# A minibinder for an Actinomadura DUF4304 protein

Target, a DUF4304 domain-containing protein from Actinomadura (possibly just one domain of it): MLKDQIAPALREMGFRGSGQTYSLDVPDHWAMIGFQRSYWAAPDVISFTINVLAFSKADWDQRREQRSHLPEQPNPNRYYAPNVLWQHRIGHLLPPKPRDVWWQLKDGEPTEVVAREVIAGVRDHVLPAIRQQTTP

Starting binder, 78 residues: MDYAKEAKKLLKTEKGAEKFFELISEDVQDNEEAIRKFYNKLSEGEKKLLKKRLKEYIKKTDQFLARQAAMVLLKIIR

Predicted starting complex, target first:
């Protein structure tokens, strides 16, 4: 349902992956988005947001040398402190000002508006932010 | 990592507390048992200071993922 609307658009933008986690092939960088569901949503409501990370693979590998339990590939839905690696929830990237943006899907209701908003947010704000972080 | 030792040093200042919450955030997300063990080592005064610094950090941070981890910590130690 939502996956059928958003995933094709993400792939068109160059993302690869499925389910919760998608990666963009950027030289020498991890560039990823993750879908995070809320624990607090009502039983008939799915509430989710998007988390974004973009940082060099070298920086990540250096951190892994100091913290040997860290995975080879970072998880975009997980906070990695100290906050010197670029990662943000999508609401930080959306105009006009940072706010914690979450989308809600209620059972039986159409998903097209949510899908369009998510796709536009990623296309118009996440991708440019990633490009800015990963360009010399 | 000995979080009780680090907490006794870092929670004395607001900036130190920020560093401490970043330091502990990984286990907050993945290892509730380690967090409860750390918390049980603290004196009552240290527990009060921890909660005070944590609430301040939650209000001030503009990093939504950091706030999320900090809120999980607050829930664990309530």
């Amino acid at each position: 349902m939502l996956k059928d609307q958003i995933a094709p658009a993400l792939r068109e933008m160059g993302f690869r992956g499925s389910g919760q986690t998608y990666s963009l092939d950027v030289p020498d960088h991890w560039a990823m988005i993750g879908f995070q569901r809320s624990y607090w949503a009502a039983p008939d409501v799915i509430s989710f947001t998007i988390n974004v990370l973009a940082f060099s693979k070298a920086d990540w590998d250096q951190r892994r040398e100091q913290r040997s339990h860290l995975p080879e590939q970072p998880n975009p839905n997980r906070y990695y402190a100290p906050n010197v690696l670029w990662q943000h929830r999508i609401g930080h990237l959306l105009p006009p000002k940072p706010r914690d943006v979450w989308w809600q899907l209620k059972d039986g209701e159409p998903t097209e508006v949510v899908a369009r908003e998510v796709i536009a947010g990623v296309r118009d704000h996440v991708l440019p932010a990633i490009r800015q972080q990963t360009t010399p | 990592m000995d979080y009780a030792k680090e907490a006794k040093k870092l929670l004395k200042t607001e900036k130190g507390a920020e560093k401490f919450f970043e330091l502990i955030s990984e286990d907050v997300q993945d290892n509730e048992e380690a967090i409860r063990k750390f918390y049980n080592k603290l004196s009552e005064g240290e527990k009060k200071l921890l909660k005070k610094r944590l609430k301040e950090y939650i209000k001030k941070t503009d990093q939504f993922l950091a706030r999320q981890a900090a809120m999980v910590l607050l829930k664990i130690i309530r």

The site spans loops and strands of the target. The binder's helix 2 lies along the target loop carrying Arg78, Tyr79, Ala81 and Pro82. Its helix 5 meets target Tyr79 too, along with the strand residues Asn51, Gln87 and Arg89.

All structures and binding outcomes here are computer predictions, not measurements. Each mutant carries three substitutions in the binder and is compared with the incumbent, the best design so far.

## Helix 2 and the target's loops

Q: Is it true that E22Q, L23Y and Q68S would leave binding unaffected?

A: No, predicted binding drops. In the starting binder, Glu22 rests against target Ala81 and Pro82, Leu23 has no lasting contact, and Gln68 hydrogen-bonds to target Gln36 and Arg89. The mutant cannot be placed reliably, so the cause is unclear.

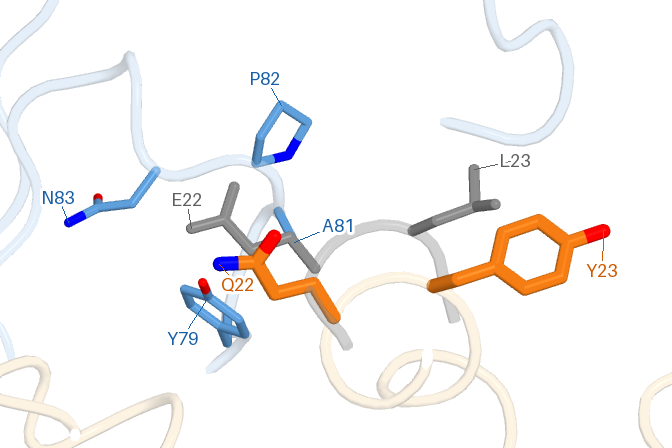
E22Q and L23Y near target Ala81, Pro82 and Asn83, with old side chains gray, new ones orange and target residues blue. Here and below, any dashes link polar atoms that lie close in one sampled model; only those that persist from model to model count as bonds in the text.

Q: With E26Y, Q29R and Q68L, would the binder hold on more firmly?

A: No, far less firmly, by prediction. Binder Glu26 hydrogen-bonds to target His69, and Gln29 to the backbone of target Tyr79. The new pose is uncertain, but leucine cannot make Gln68's hydrogen bonds, and Arg29 may be repelled by target Arg78.

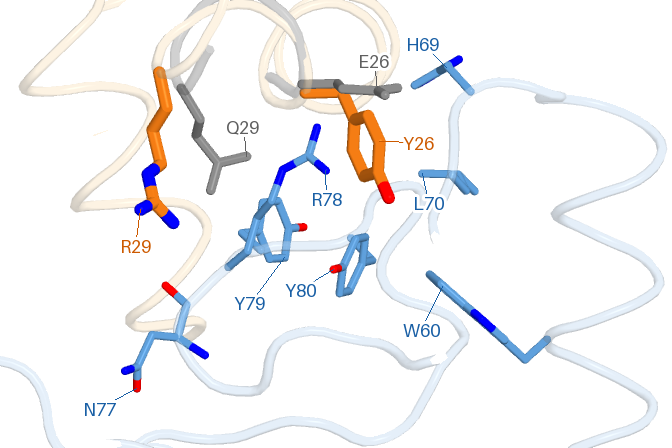
E26Y and Q29R laid onto the incumbent's pose, near target His69, Arg78 and Tyr79.

Q: Claim: the E26Y, D30E, Q68L mutant is a better binder than the incumbent. Agree or disagree?

A: Disagree; it is expected to bind far worse, and its position is unresolved. Glutamate keeps the charge with which binder Asp30 pairs with target Arg78. Suspicion therefore falls on E26Y and Q68L, shared with the previous mutant, though neither is isolated.

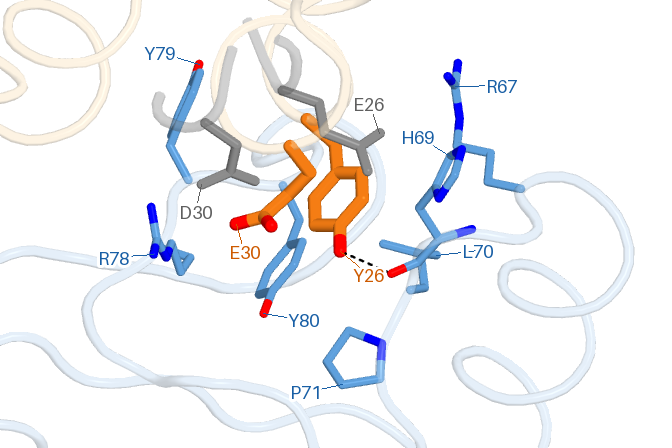
E26Y and D30E near target Arg67, His69 and Arg78.

Q: Does the E22Q, L23Y, D62A mutant lose or gain affinity?

A: It gains a great deal of predicted affinity and becomes the incumbent. Binder Gln22 now sits against target Pro82 and Asn83, hydrogen-bonding to the latter's backbone. Tyr23 reaches target Arg67 and Ala81, and Glu26 settles against target Tyr79, Tyr80 and Ala81. Ala62 gives up Asp62's faint contact with target His92.

An amide can donate a hydrogen bond where a carboxylate cannot, and aromatic rings suit arginine. Yet the first mutant also had E22Q and L23Y, so adding D62A, keeping Gln68, or both must matter.

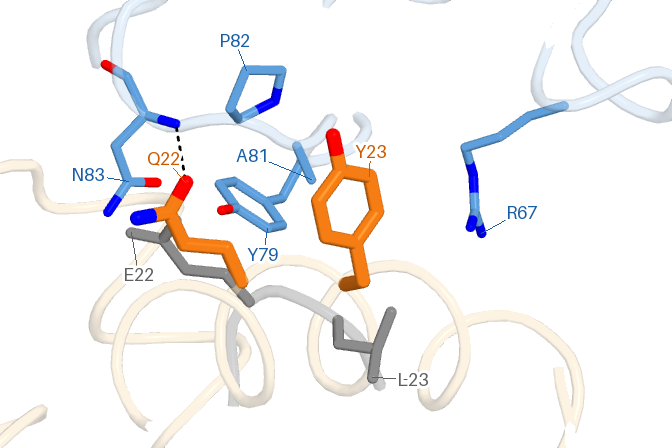
E22Q and L23Y near target Arg67, Ala81, Pro82 and Asn83.

Q: Would Q22I, Q29E and A66L leave binding unchanged?

A: No, modelled binding falls sharply, with no dependable pose. Binder Gln22 and Gln29 hydrogen-bond to the target backbone, and neither replacement side chain can act as a donor. Leucine may also crowd target Tyr79, which binder Ala66 touches.

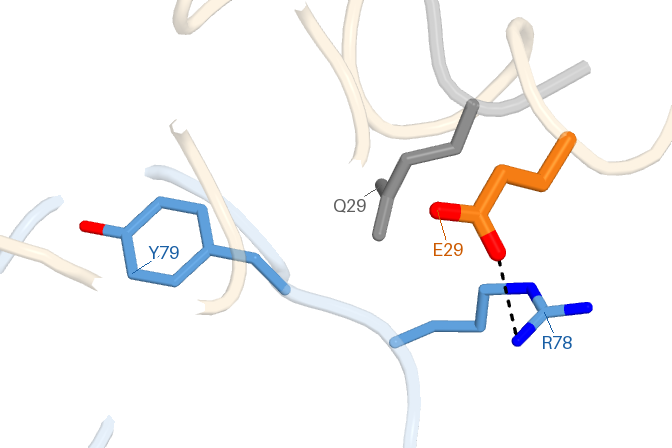
Q29E beside target Arg78 and Tyr79.

Q: Would S25Y, Q29Y and Y57Q give a firmer hold?

A: No, the computed hold is much weaker. Binder Ser25 and Gln29 fit against target Tyr79, whereas Tyr25 only grazes it and Tyr29 turns to target Gln36 and Arg78. Gln57 lacks Tyr57's hydrogen bond to target Asn83. Binder Gln22 loses Asn83 too, and Tyr23 leaves target Ala81. Despite new bonds to target Arg78 and Tyr39, the bulky rings seem to displace helix 2.

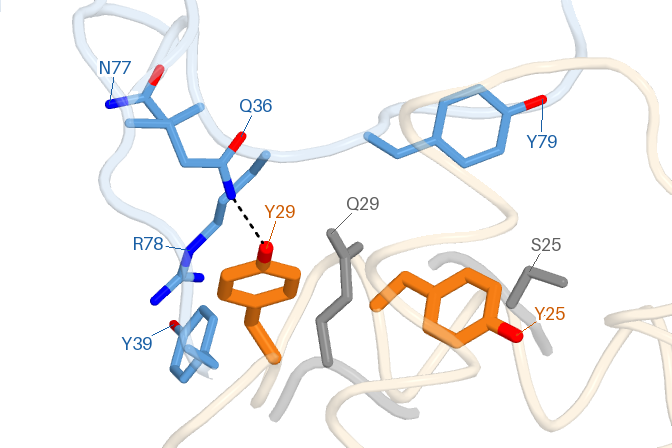
Q29Y and S25Y near target Gln36, Tyr39, Arg78 and Tyr79.

## Helix 5 and the target's strands

Q: Claim: E26A, Q63S and L65K make a better binder. Agree or disagree?

A: Disagree; predicted binding is far worse, and the pose is unreliable. Binder Gln63 bonds to the backbone of target Gln87, while Leu65 nestles among target Asn51, Tyr79 and Gln87. Glu26 forms a salt bridge with target Arg67 and bonds to the Ala81 backbone. Alanine's side chain can do neither, a plausible cost.

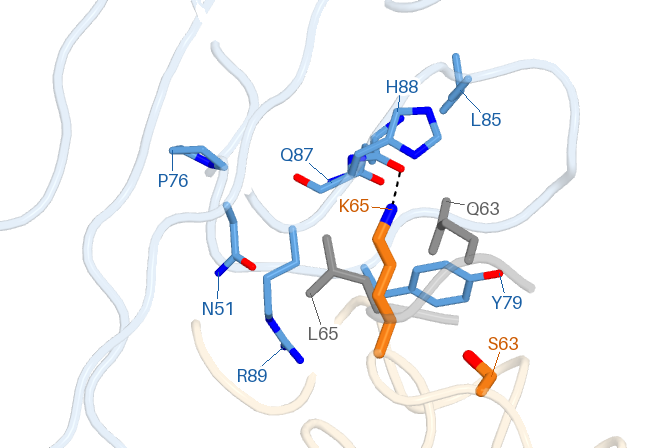
L65K and Q63S near target Asn51, Tyr79 and Gln87.

Q: Is affinity lost or gained with Q29F, F64E and Q68E?

A: Much is lost in the model. Binder Phe64 lies against target Arg89, His92, Arg99 and Asp100, but Glu64 retains only Arg89. Phe29 trades Gln29's hold on target Tyr79 for contact with Arg78. Binder Glu26 and Tyr57 also lose hydrogen bonds. A salt bridge from Glu68 to target Arg89 and a new bond between binder Gln22 and target Tyr79 apparently cannot compensate.

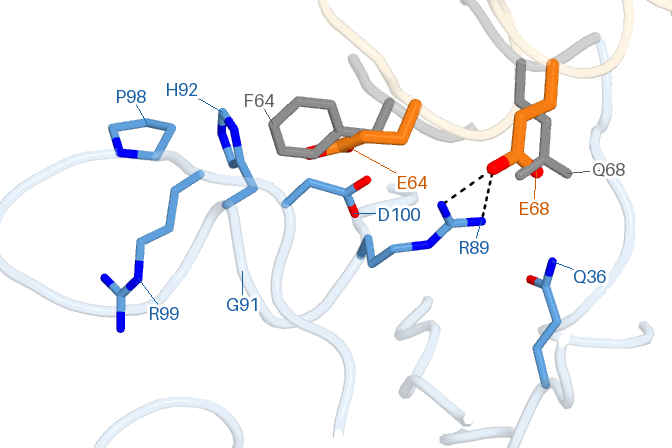
F64E and Q68E near target Arg89, His92, Arg99 and Asp100.

Q: Is it true that D27N, Q63D and L65F would make no difference to binding?

A: No, expected binding drops steeply, and no clear pose emerges. D27N removes the charge that pairs with target Arg67. Binder Asp63 may not reproduce Gln63's backbone bond to target Gln87, and a rigid ring may fit poorly in Leu65's place.

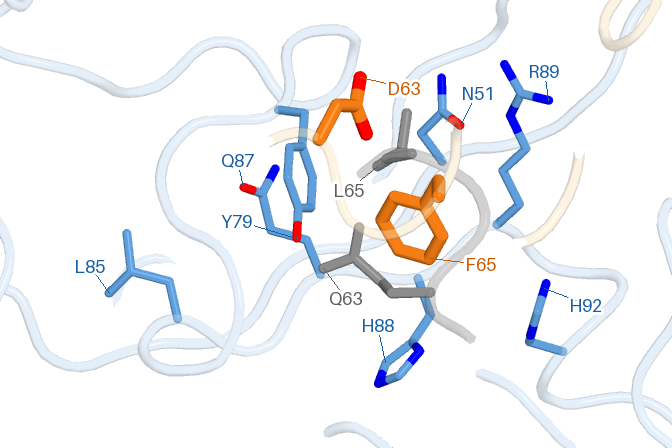
L65F and Q63D near target Asn51, Tyr79 and Gln87.

## Around target Arg67 and Tyr79

Q: Given K15E, Y23K and A66S, would the binder grip more firmly?

A: No, the predicted grip is far looser, and the placement doubtful. Binder Lys15 has no regular target partner. Y23K swaps the ring beside target Arg67 for a potentially repulsive charge, and A66S puts a hydroxyl where a methyl meets target Tyr79.

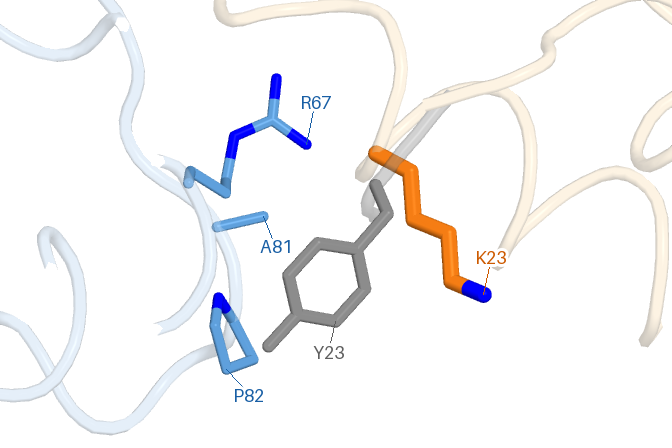
Y23K near target Arg67, Ala81 and Pro82.

Q: Claim: the Q22H, F64L, A69W mutant outperforms the incumbent. Agree or disagree?

A: Disagree; it is modelled to bind much worse, without a trustworthy pose. Binder Ala69 touches target Tyr79, where tryptophan may be too large. Leucine lacks Phe64's flat face for target Arg89 and His92, and histidine may miss Gln22's bond to target Asn83.

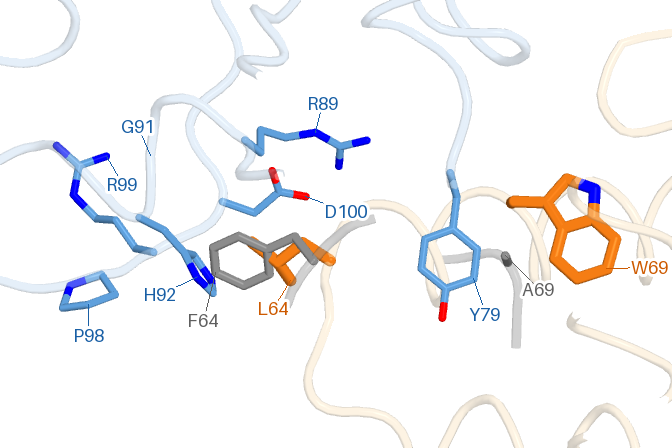
F64L and A69W near target Tyr79, Arg89 and His92.

Q: Do Y23F, L65K and A69K lower or raise affinity?

A: They lower computed affinity greatly and leave the pose undetermined. Phenylalanine keeps the ring that binder Tyr23 lays against target Arg67. Lysines replace Leu65 and Ala69, both touching target Tyr79, and two positive charges a helical turn apart may be too much here.

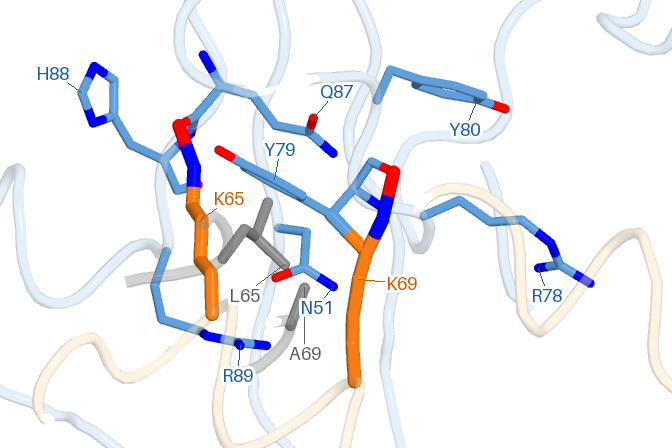
L65K and A69K near target Arg78, Tyr79 and Gln87.

Q: Would binding be unaffected by E46D, L65K and Q68S?

A: No, predicted binding rises, and this mutant becomes the incumbent. Binder Lys65 keeps Leu65's contacts, adds target His88 and hydrogen-bonds to the backbones of target Pro76 and Arg78. Ser68 preserves Gln68's bond to target Arg89, and Gln63 gains one to the target Asn83 backbone. Position 46 has no steady contact before or after.

Lysine's hydrocarbon stem can pack like leucine while its amine reaches backbone carbonyls. However, L65K and Q68S both appeared in losing mutants, so any benefit seems to depend on the accompanying substitutions.

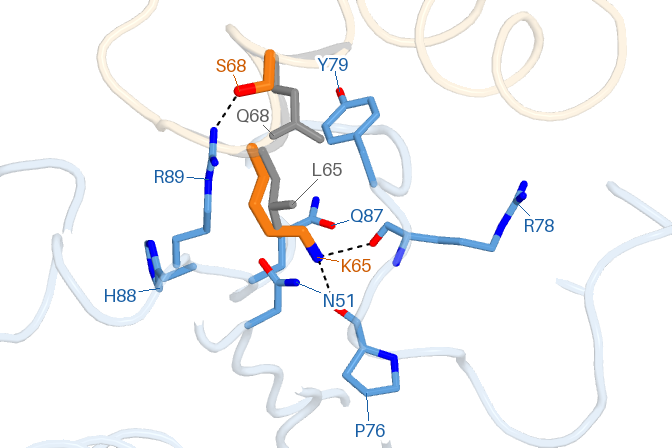
L65K and Q68S near target Pro76, Arg78, Tyr79 and Arg89.

Q: Had Y23A, E26S and A69D been introduced, would the hold be firmer?

A: No, it is expected to be far weaker, with the pose in doubt. Binder Glu26 now bridges target Arg63 and Arg67, which uncharged serine cannot do. Y23A strips the ring from beside that same Arg67, and A69D puts a charge by target Tyr79.

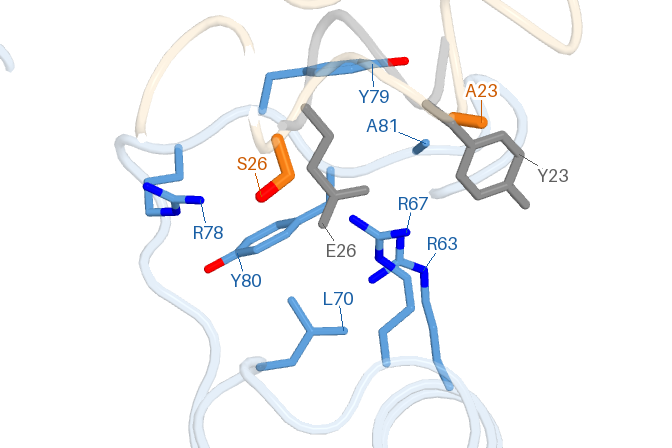
E26S and Y23A laid onto the incumbent's pose, near target Arg63, Arg67 and Ala81.

Q: Claim: Y23M, Y57D and A69F improve on the incumbent. Agree or disagree?

A: Disagree; modelled binding is far poorer, and the binder finds no convincing position. Methionine lacks Tyr23's aromatic face for target Arg67, aspartate is probably too short for Tyr57's bond to target Asn83, and binder Phe69 may crowd target Tyr79.

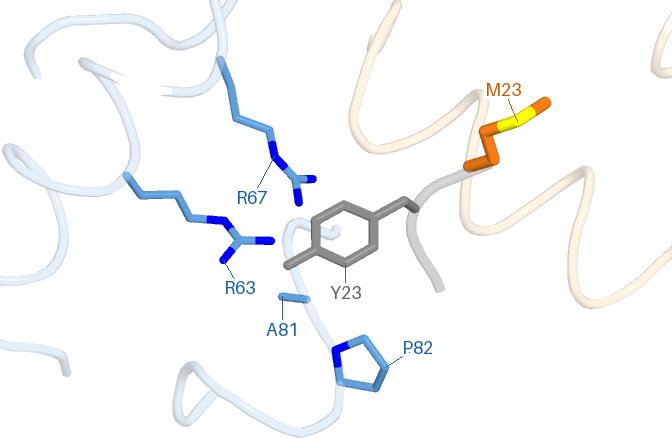
Y23M near target Arg63, Arg67 and Ala81.

## Binder position 65 and its surroundings

Q: Does the D27S, K65P, A66R mutant lose or gain affinity?

A: It loses heavily in predicted affinity, and its pose is unsettled. D27S forfeits the salt bridge to target Arg67. Proline lacks Lys65's amine for the target backbone and may distort helix 5, while binder Arg66 adds bulk beside target Tyr79.

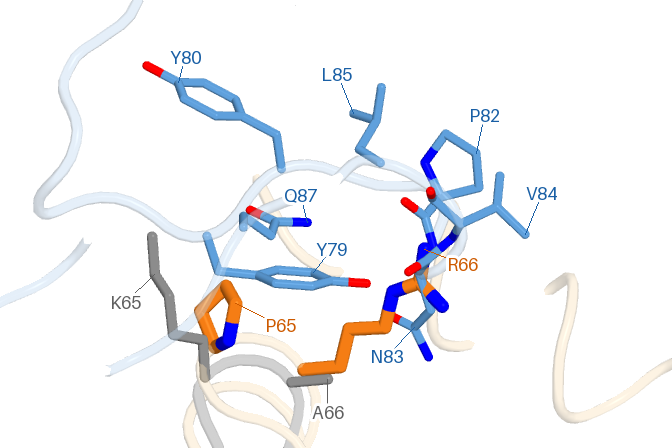
K65P and A66R laid onto the incumbent's pose, near target Tyr79, Asn83 and Gln87.

Q: Is it true that Y23H, Q29R and K65E would leave binding as it is?

A: No, computed binding falls a long way, with no secure placement. Glutamate cannot donate Lys65's hydrogen bonds to target Pro76 and Arg78. Binder Arg29 would bring like charge next to that Arg78, and His23 offers target Arg67 a smaller ring.

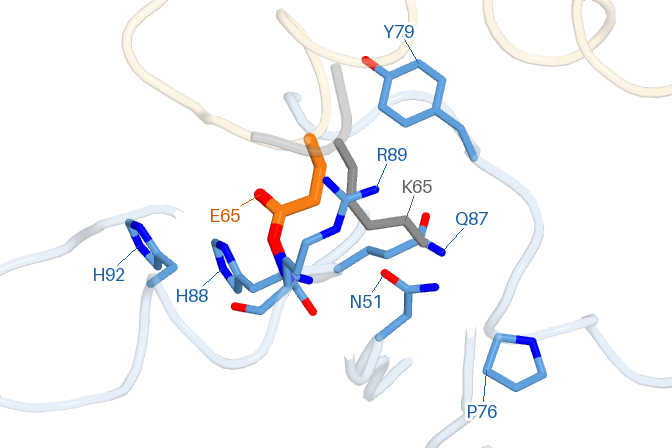
K65E near target Pro76, Tyr79 and Gln87.

## The whole interface

The best design carries E22Q, L23Y, E46D, D62A, L65K and Q68S. It is predicted to bind far better than the starting binder, with a confidently modelled interface.

Final binder: MDYAKEAKKLLKTEKGAEKFFQYISEDVQDNEEAIRKFYNKLSEGDKKLLKKRLKEYIKKTAQFKARSAAMVLLKIIR

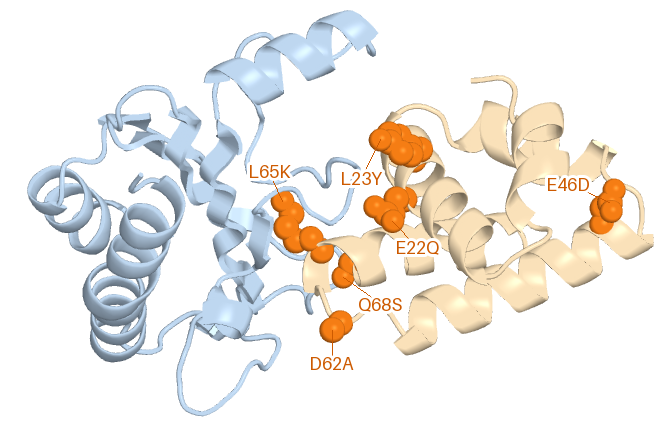
The final complex, with the target pale blue, the binder pale orange and side chains that differ from the start as orange spheres.

Because substitutions always came together, preferences at single positions are inferences. The predictions favor a binder that surrounds target Tyr79, with small side chains at binder positions 25, 66 and 69 and glutamine at 29. They favor acidic residues at 26, 27 and 30, facing target Arg63, Arg67 and Arg78. Aromatic rings suit position 23, against target Arg67, and position 64, against target Arg89 and His92.

Hydrogen bonds complete the favored interface. Binder Gln22, Gln63 and Lys65 reach the target backbone, Tyr57 reaches target Asn83, and Ser68 reaches target Arg89. The predictions argue against adding bulk at 25, 29, 66 or 69, removing the charge at 26 or 27, losing the ring at 23 or 64, and placing proline, glutamate or phenylalanine at 65.